Redesigning a minibinder for a tetracyclin repressor-like domain, one step at a time

The target is the tetracyclin repressor-like C-terminal domain-containing protein from unclassified Corynebacterium.

Target sequence: MTSGFSADYSALDSAAPPTSTPALVMHYFKSKAGLFDAAVETLLTVPATIGRSTDLRDMLLTYFHNWEDPYTGPRLRAIVRAGIGSEFAAERLRDYFSANFLDAIKQTSILQERFSPEQIALFPVMGSMLLGVAITRYLMEYSATAEASTEELVDNLLPLAEALLCQAPDAPA

Starting binder, 72 residues: PPSAASSSAEADNVALFADILQALIRELRKQGGEVTEEDMEMIKEMARELFGDFDVDVPEDVVEEILRRLRQ

Predicted starting complex, target first:
Amino acid sequence: MTSGFSADYSALDSAAPPTSTPALVMHYFKSKAGLFDAAVETLLTVPATIGRSTDLRDMLLTYFHNWEDPYTGPRLRAIVRAGIGSEFAAERLRDYFSANFLDAIKQTSILQERFSPEQIALFPVMGSMLLGVAITRYLMEYSATAEASTEELVDNLLPLAEALLCQAPDAPA
Amino acid sequence: PPSAASSSAEADNVALFADILQALIRELRKQGGEVTEEDMEMIKEMARELFGDFDVDVPEDVVEEILRRLRQ
Repeated sequence: MTSGFSADYSALDSAAPPTSTPALVMHYFKSKAGLFDAAVETLLTVPATIGRSTDLRDMLLTYFHNWEDPYTGPRLRAIVRAGIGSEFAAERLRDYFSANFLDAIKQTSILQERFSPEQIALFPVMGSMLLGVAITRYLMEYSATAEASTEELVDNLLPLAEALLCQAPDAPA
Repeated sequence: PPSAASSSAEADNVALFADILQALIRELRKQGGEVTEEDMEMIKEMARELFGDFDVDVPEDVVEEILRRLRQ
């Protein structure tokens, strides 16, 4: 029990349907944490867009294009700000990414055909590196990362991502 | 009333808050209920409590404008 969630909502799972709007909504979401997870899941397109990437460069481009999209960009910025400023949001985002990254690997045949399991295990580290760049580029608007074109930025990052993955065995030819 | 959400961070928060409110309303409608004025007030309060957990403040006039648009 790490949130404002309480035993009141646990009792609702075993009782007659609630009769008021707040209790009814909490009943179906089971907690504030469940509502947050549902909103984040519908807002983030990470598994779908990354899963269609054809190679590492395309994966990096797709990552930054998600931040630049007029719909997903504002939401990504808001979610990341929340995760930095709030332990509640940080815990929920940590759990969300851990669960959905594994599901994306299992569901994404192109990634499994292009990368070894050992390389895919390094993707969370690569994602953490990219998030640092995204924060400086899109949230802080730091000139060192914000003024480059997305293609130039990705071309500068690609050798680093490749070096990271070289620490693990390559996929079979 | 004019929007106070002119900063980049505030506009981003408004977008996320609107999506949360829309998710709440969509879920309520799936259950076959009509969304009354009382329901809208309760949904607004729940979303504000969630944003309070994020330490994010969304101006009340912005919340009202979002709810007005979602009813249409």

Every structure and every effect described here was computed, the effects from modelled interfaces, and none of it has been measured in an experiment.

The first step combines four mutations in the binder: N13A and L24E in helix 1, and M42W and L50V in helix 2. Together they are predicted to destabilize the complex, so the starting design remains the reference. There, L24 sits against the target's F29 and L35, M42 against P22, and L50 against K32, L35 and F88, while N13 makes only slight contact with A78. The new model is too uncertain to read contacts from. L24E puts a charge where a nonpolar side chain met nonpolar residues, which may contribute, but the four effects cannot be separated.

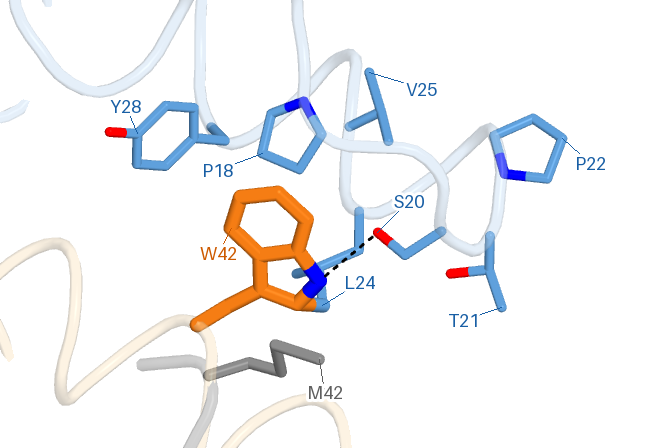
Close-up of M42W, with the old side chain in gray, the new one in orange and the target's residues, including P22, L24 and V25, in blue. Each close-up shows one of several predicted models, with close polar atoms joined by dashes; the text follows the consensus of the predictions, so the two can differ.

The next step is a single mutation, T36S, in the loop between the binder's first two helices. It is predicted to be harmless, with no real change in binding, and the reference stays. Neither T36 nor S36 holds a steady contact with the target. The modelled pose shifts somewhat, but swapping one small hydroxyl side chain for another away from the interface would be expected to matter little.

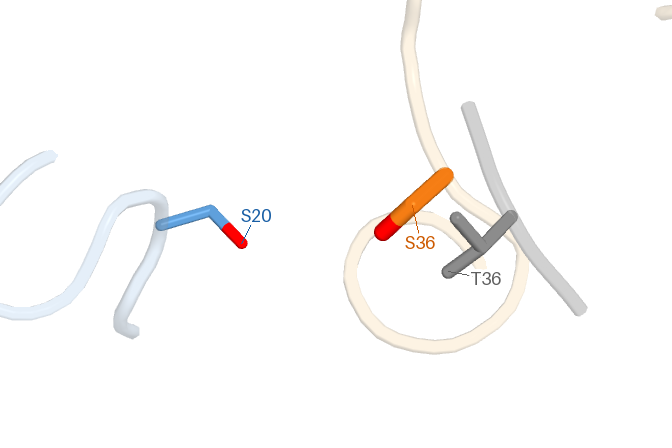
Close-up of T36S near the target's S20.

Three helix 2 mutations come next: D39I, E49D and F54G. Computed binding stays about level, and the reference is kept. Before the change, D39 hydrogen-bonds to the target's T21, E49 has no steady partner, and F54 lies against F36, A82, F88 and A89. The variant's own pose is not reliable, so its contacts cannot be compared. Glycine has no side chain to replace the phenylalanine's nonpolar contacts, yet no overall loss is predicted, and the contacts do not say why.

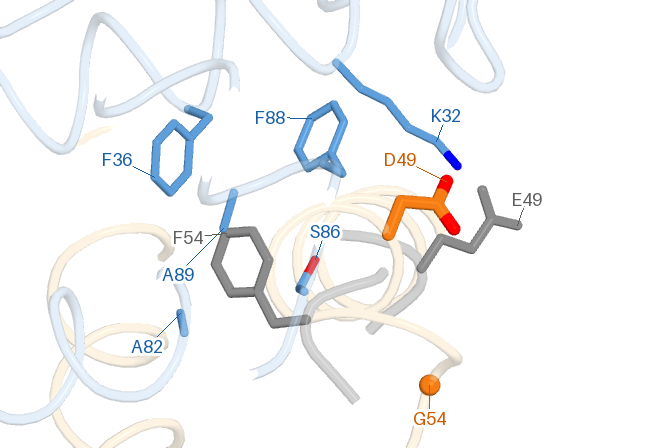
Close-up of F54G and E49D, with the variant laid onto the earlier design's pose, near the target's K32, F36, F88 and A89.

L24W then tests a larger side chain in the middle of helix 1. The complex is predicted to be neither more nor less stable, so the reference does not change. Both L24 and W24 rest on the target's F29 and L35. The pose shifts, and the binder's Q31 loses its contact with Y28. Tryptophan is nonpolar enough to suit the same neighbors, which probably explains why it is tolerated, but its extra size brings no new partner.

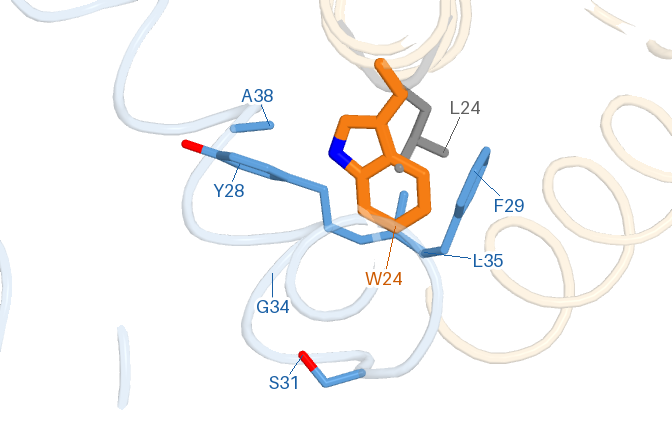
Close-up of L24W, with the old binder laid onto the new pose, near the target's Y28, F29 and L35.

The following step joins G32Y at the end of helix 1, E41R in helix 2 and V56L in the loop after helix 2. The trio is predicted to bind more tightly, and it becomes the new reference. G32, E41 and V56 all lack steady target contacts. Now Y32 reaches the target's L24 and L56 reaches A82, while R41 still touches nothing steadily. The pose also shifts, and E27 exchanges its contact with F29 for a hydrogen bond to Y28. The added nonpolar contact is a likely reason for the gain, though no single mutation can be credited.

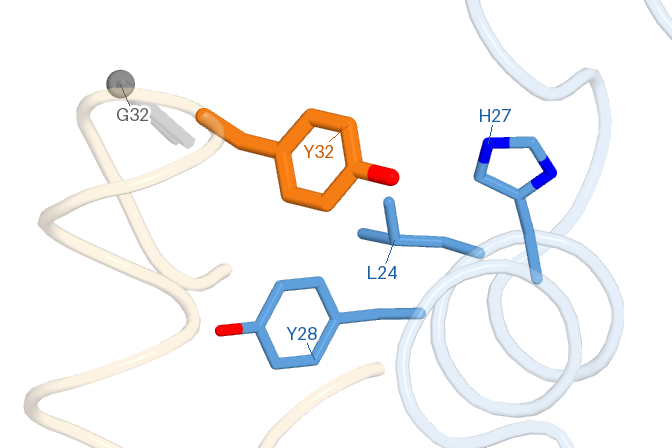
Close-up of G32Y near the target's L24, H27 and Y28.

F54L is tried alone, near the end of helix 2. It is predicted to stabilize the complex, and L54 is carried forward. Phenylalanine and leucine touch the same four target residues: F36, A82, F88 and A89. The contact list therefore does not explain the improvement. One possibility is that the smaller leucine fits this nonpolar patch with less crowding.

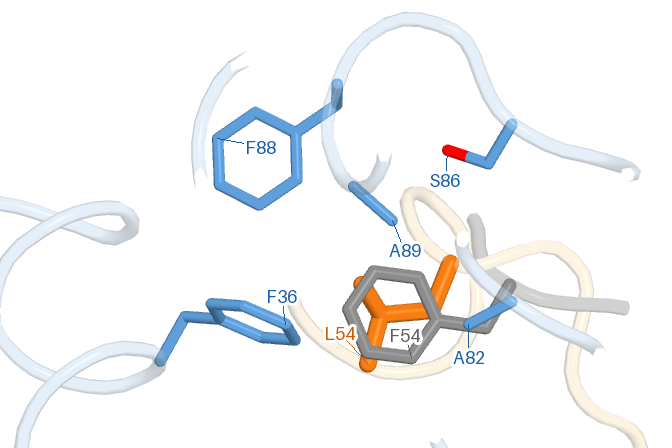
Close-up of F54L near the target's F36, A82, F88 and A89.

Next is E49Q, also in helix 2. Computed binding goes down, so E49 stays in the reference. The glutamate has no steady contact, and the glutamine makes only a marginal one with the target's K32. Glutamine is similar in size but carries no charge, so a plausible cost is the loss of a negative charge near a positive lysine.

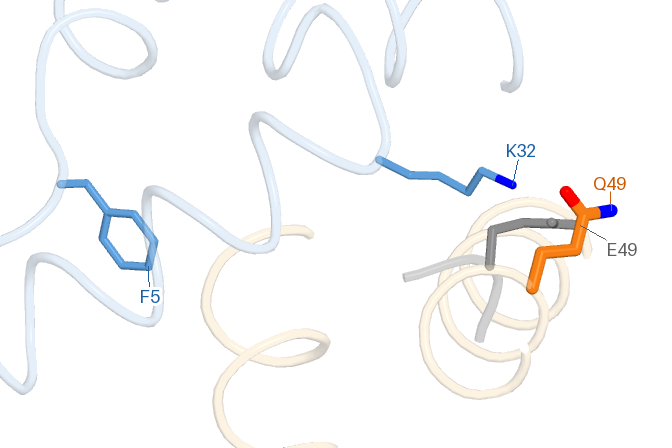
Close-up of E49Q near the target's F5 and K32.

A23I enlarges a small side chain in helix 1. This mutation is predicted to be helpful and joins the reference. A23 has no steady contact, whereas I23 settles against the target's F29, A39 and T42. Elsewhere, L56 gains A78 and D53 loses its packing against K32. The larger nonpolar side chain probably helps by filling space that alanine leaves open beside F29 and A39.

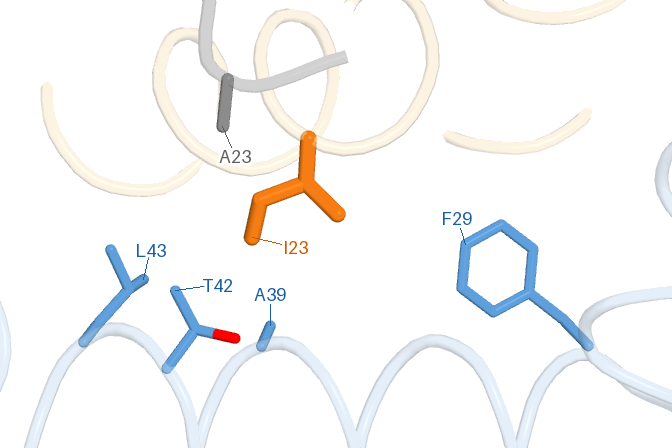
Close-up of A23I near the target's F29, A39, T42 and L43.

D12F replaces an acid near the start of helix 1. It is predicted to be strongly harmful, a large drop, and the reference keeps D12. That aspartate forms salt bridges with the target's R77 and R81 and also lies against P74 and R77. The mutant has no dependable pose, so its new surroundings are unknown. Phenylalanine cannot form salt bridges, and losing the negative charge between two arginines is the likeliest explanation.

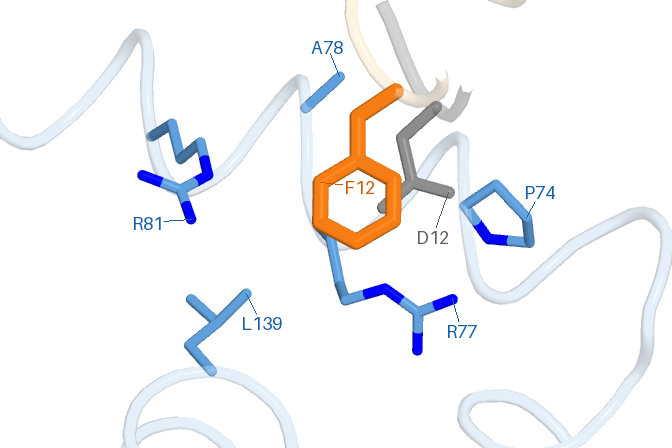
Close-up of D12F near the target's P74, R77 and R81.

Three mutations arrive together in the next step: L16F in helix 1, E49D in helix 2 and D55N in the loop that follows. The combination is predicted to bind more tightly and becomes the reference. L16 touches the target's A78 and I79; F16 keeps both and adds F36 and L43. E49 only grazes K32, while D49 forms a salt bridge with it. D55 has slight contact with G85 and S86, and the N55 side chain hydrogen-bonds to the backbone of G85. Y32 gains T19 and D53 regains K32, though L56 loses A78. More nonpolar contact and better-paired charge may both help, but their shares are unknown.

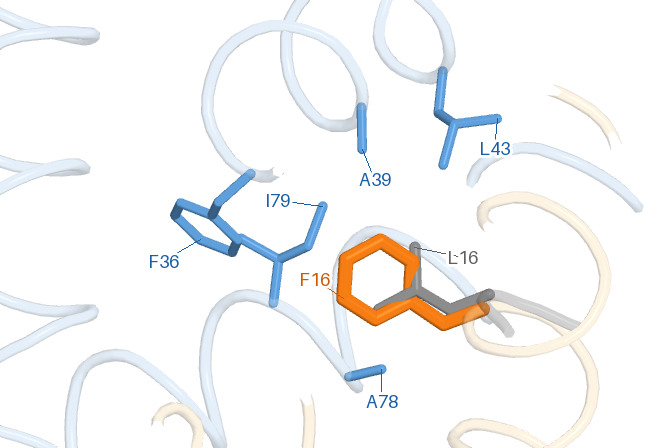
Close-up of L16F near the target's F36, L43, A78 and I79.

Q22K and L28H in helix 1 are now combined with T36S in the loop. Computed binding is essentially unchanged, and the reference stands. Positions 22 and 36 have no steady contact before or after, and H28 loses the contact L28 has with the target's T21. Around them, D19 gains a hydrogen bond to Y71 and E27 gains F29, but Q31 loses L24 and Y32 loses both T19 and L24. These gains and losses may roughly cancel.

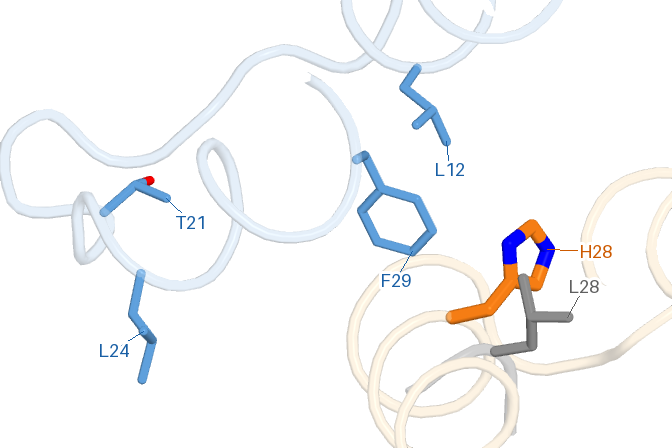
Close-up of L28H near the target's T21, L24 and F29.

The next four mutations are A9L and Y32Q in helix 1, D53R in helix 2 and L56R in the loop. As a group they are predicted to destabilize the complex severely, and the reference is kept. In it, A9 touches the target's R81; Y32 meets T19 and L24 and hydrogen-bonds to the backbone of S20; D53 has a salt bridge with K32, contact with F88 and a backbone hydrogen bond to S86; L56 rests on A82. No reliable pose emerges for the variant. D53R would swap attraction to K32 for repulsion, a reasonable suspect, but the blame cannot be divided.

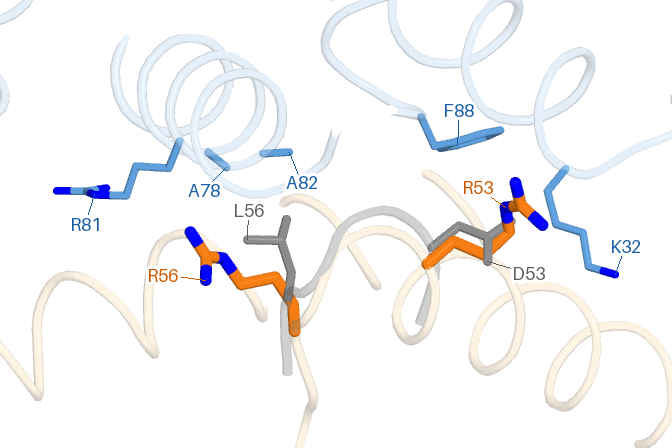
Close-up of D53R and L56R near the target's K32, R81, A82 and F88.

D53E keeps the acid but lengthens its side chain. Its effect is predicted to be neutral, so D53 remains. E53 still touches the target's K32 and F88, and its backbone still hydrogen-bonds to S86, but the salt bridge with K32 is no longer seen. E27 gains F29 while Y32 loses T19. Keeping the negative charge near K32 may be why the change is tolerated.

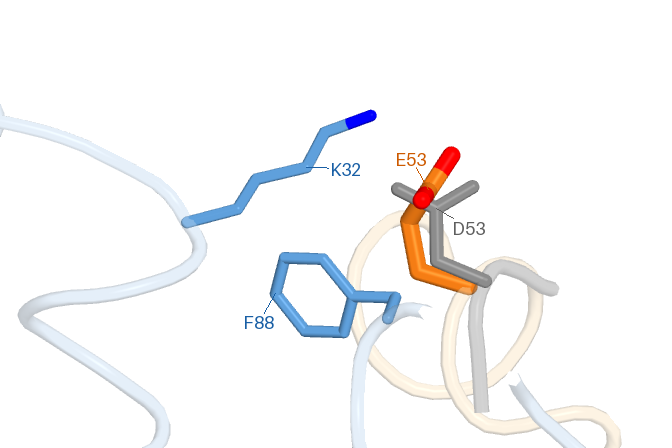
Close-up of D53E near the target's K32 and F88.

D19T and E27A in helix 1, T36S in the loop and V62A in helix 3 make up the following step. The set is predicted to stabilize the complex and becomes the new reference. D19 has a salt bridge with the target's R75 and touches L43; T19 hydrogen-bonds to R75 instead. E27 touches Y28, and A27 touches both Y28 and F29. Positions 36 and 62 have no steady contact either way. A15 gains packing and a backbone hydrogen bond to R75, F16 gains A39, and I23 loses T42. The uncharged A27 may suit its aromatic neighbors better, but nothing here isolates its effect.

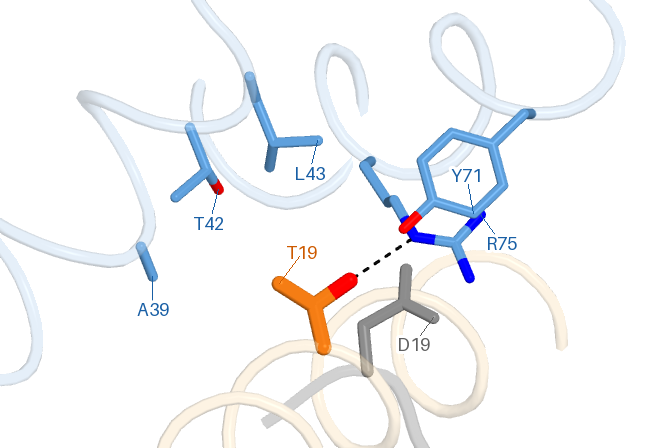
Close-up of D19T near the target's L43, Y71 and R75.

S8K adds a positive charge near the start of helix 1. Computed binding holds steady, and S8 is retained. The serine has no steady contact. The lysine forms a salt bridge with the target's E141 and hydrogen-bonds to the backbone of Y138, but it also lies against R77, which carries the same charge. Y32 loses L24 as well. Attraction to E141 and repulsion from R77 may offset each other.

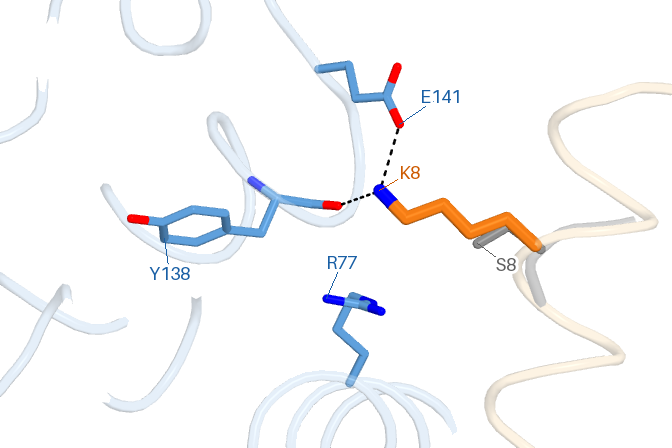
Close-up of S8K near the target's R77, Y138 and E141.

Finally, L28H is tried alone in helix 1. It is predicted to be harmless but no improvement, and L28 stays. The leucine touches the target's L24, while the histidine touches S20 and V25. F16 gains R75 and Q31 loses L24. One set of modest contacts replaces another, which fits the flat result.

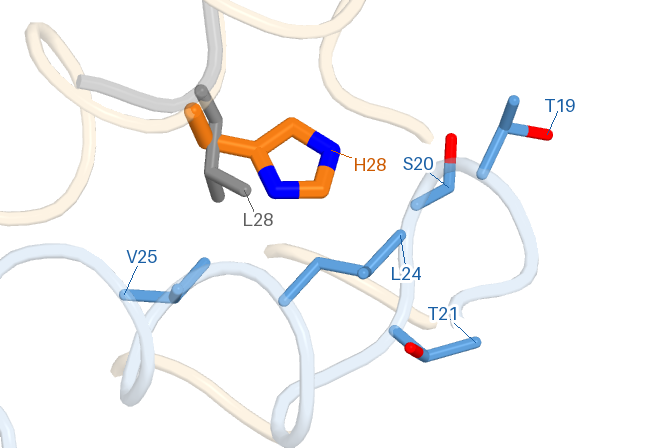
Close-up of L28H near the target's S20, L24 and V25.

The overall best is therefore the design that brought in D19T, E27A, T36S and V62A on top of the earlier gains. It is predicted to bind far more tightly than the starting design.

Final binder sequence: PPSAASSSAEADNVAFFATILQILIRALRKQYGEVSEEDMRMIKEMARDLFGDLNLDVPEDAVEEILRRLRQ

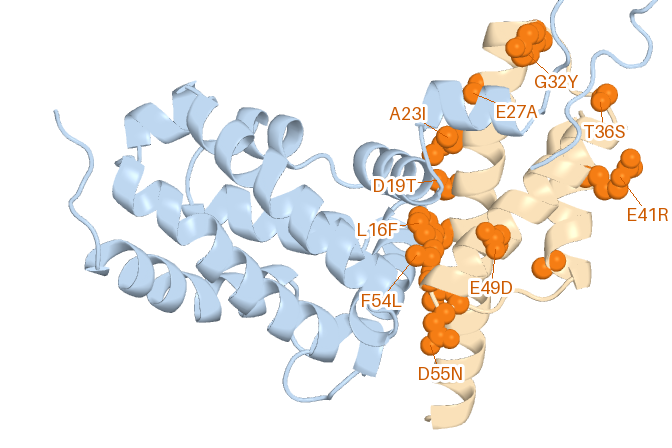
The whole final complex, with the target in pale blue, the binder in pale orange and the side chains that differ from the start as orange spheres.

What does this target want from a binder? The predictions favor a nonpolar face on helix 1. Isoleucine at 23, beside the target's F29 and A39, has the clearest support because it was tested alone. Phenylalanine at 16, facing F36, L43, A78 and I79, looks good but arrived with other mutations. Position 24 accepts leucine or tryptophan against F29 and L35; glutamate there appeared only in a losing group. On helix 2, leucine at 54 is favored over phenylalanine against F36, A82, F88 and A89.

Charge matters around this core. D12 should stay acidic to face R77 and R81, since replacing it with phenylalanine is predicted to be very costly. Near K32, an acid at 53 is favored, with aspartate and glutamate about equal, and a negative charge at 49 is preferred to neutral glutamine. Aspartate at 49 looks promising, though it was never tested alone. At 19, the acid facing R75 appears replaceable by threonine, at least alongside the mutations that came with it.

Tyrosine at 32, leucine at 56 and asparagine at 55 belong to improved combinations, so their individual value remains open. The main things to avoid are removing the acid at 12 and neutralizing position 49. Placing arginine at 53 is also a poor bet, though it was seen only in a group. Extra contacts alone are no guarantee: lysine at 8 gains several, with no predicted benefit.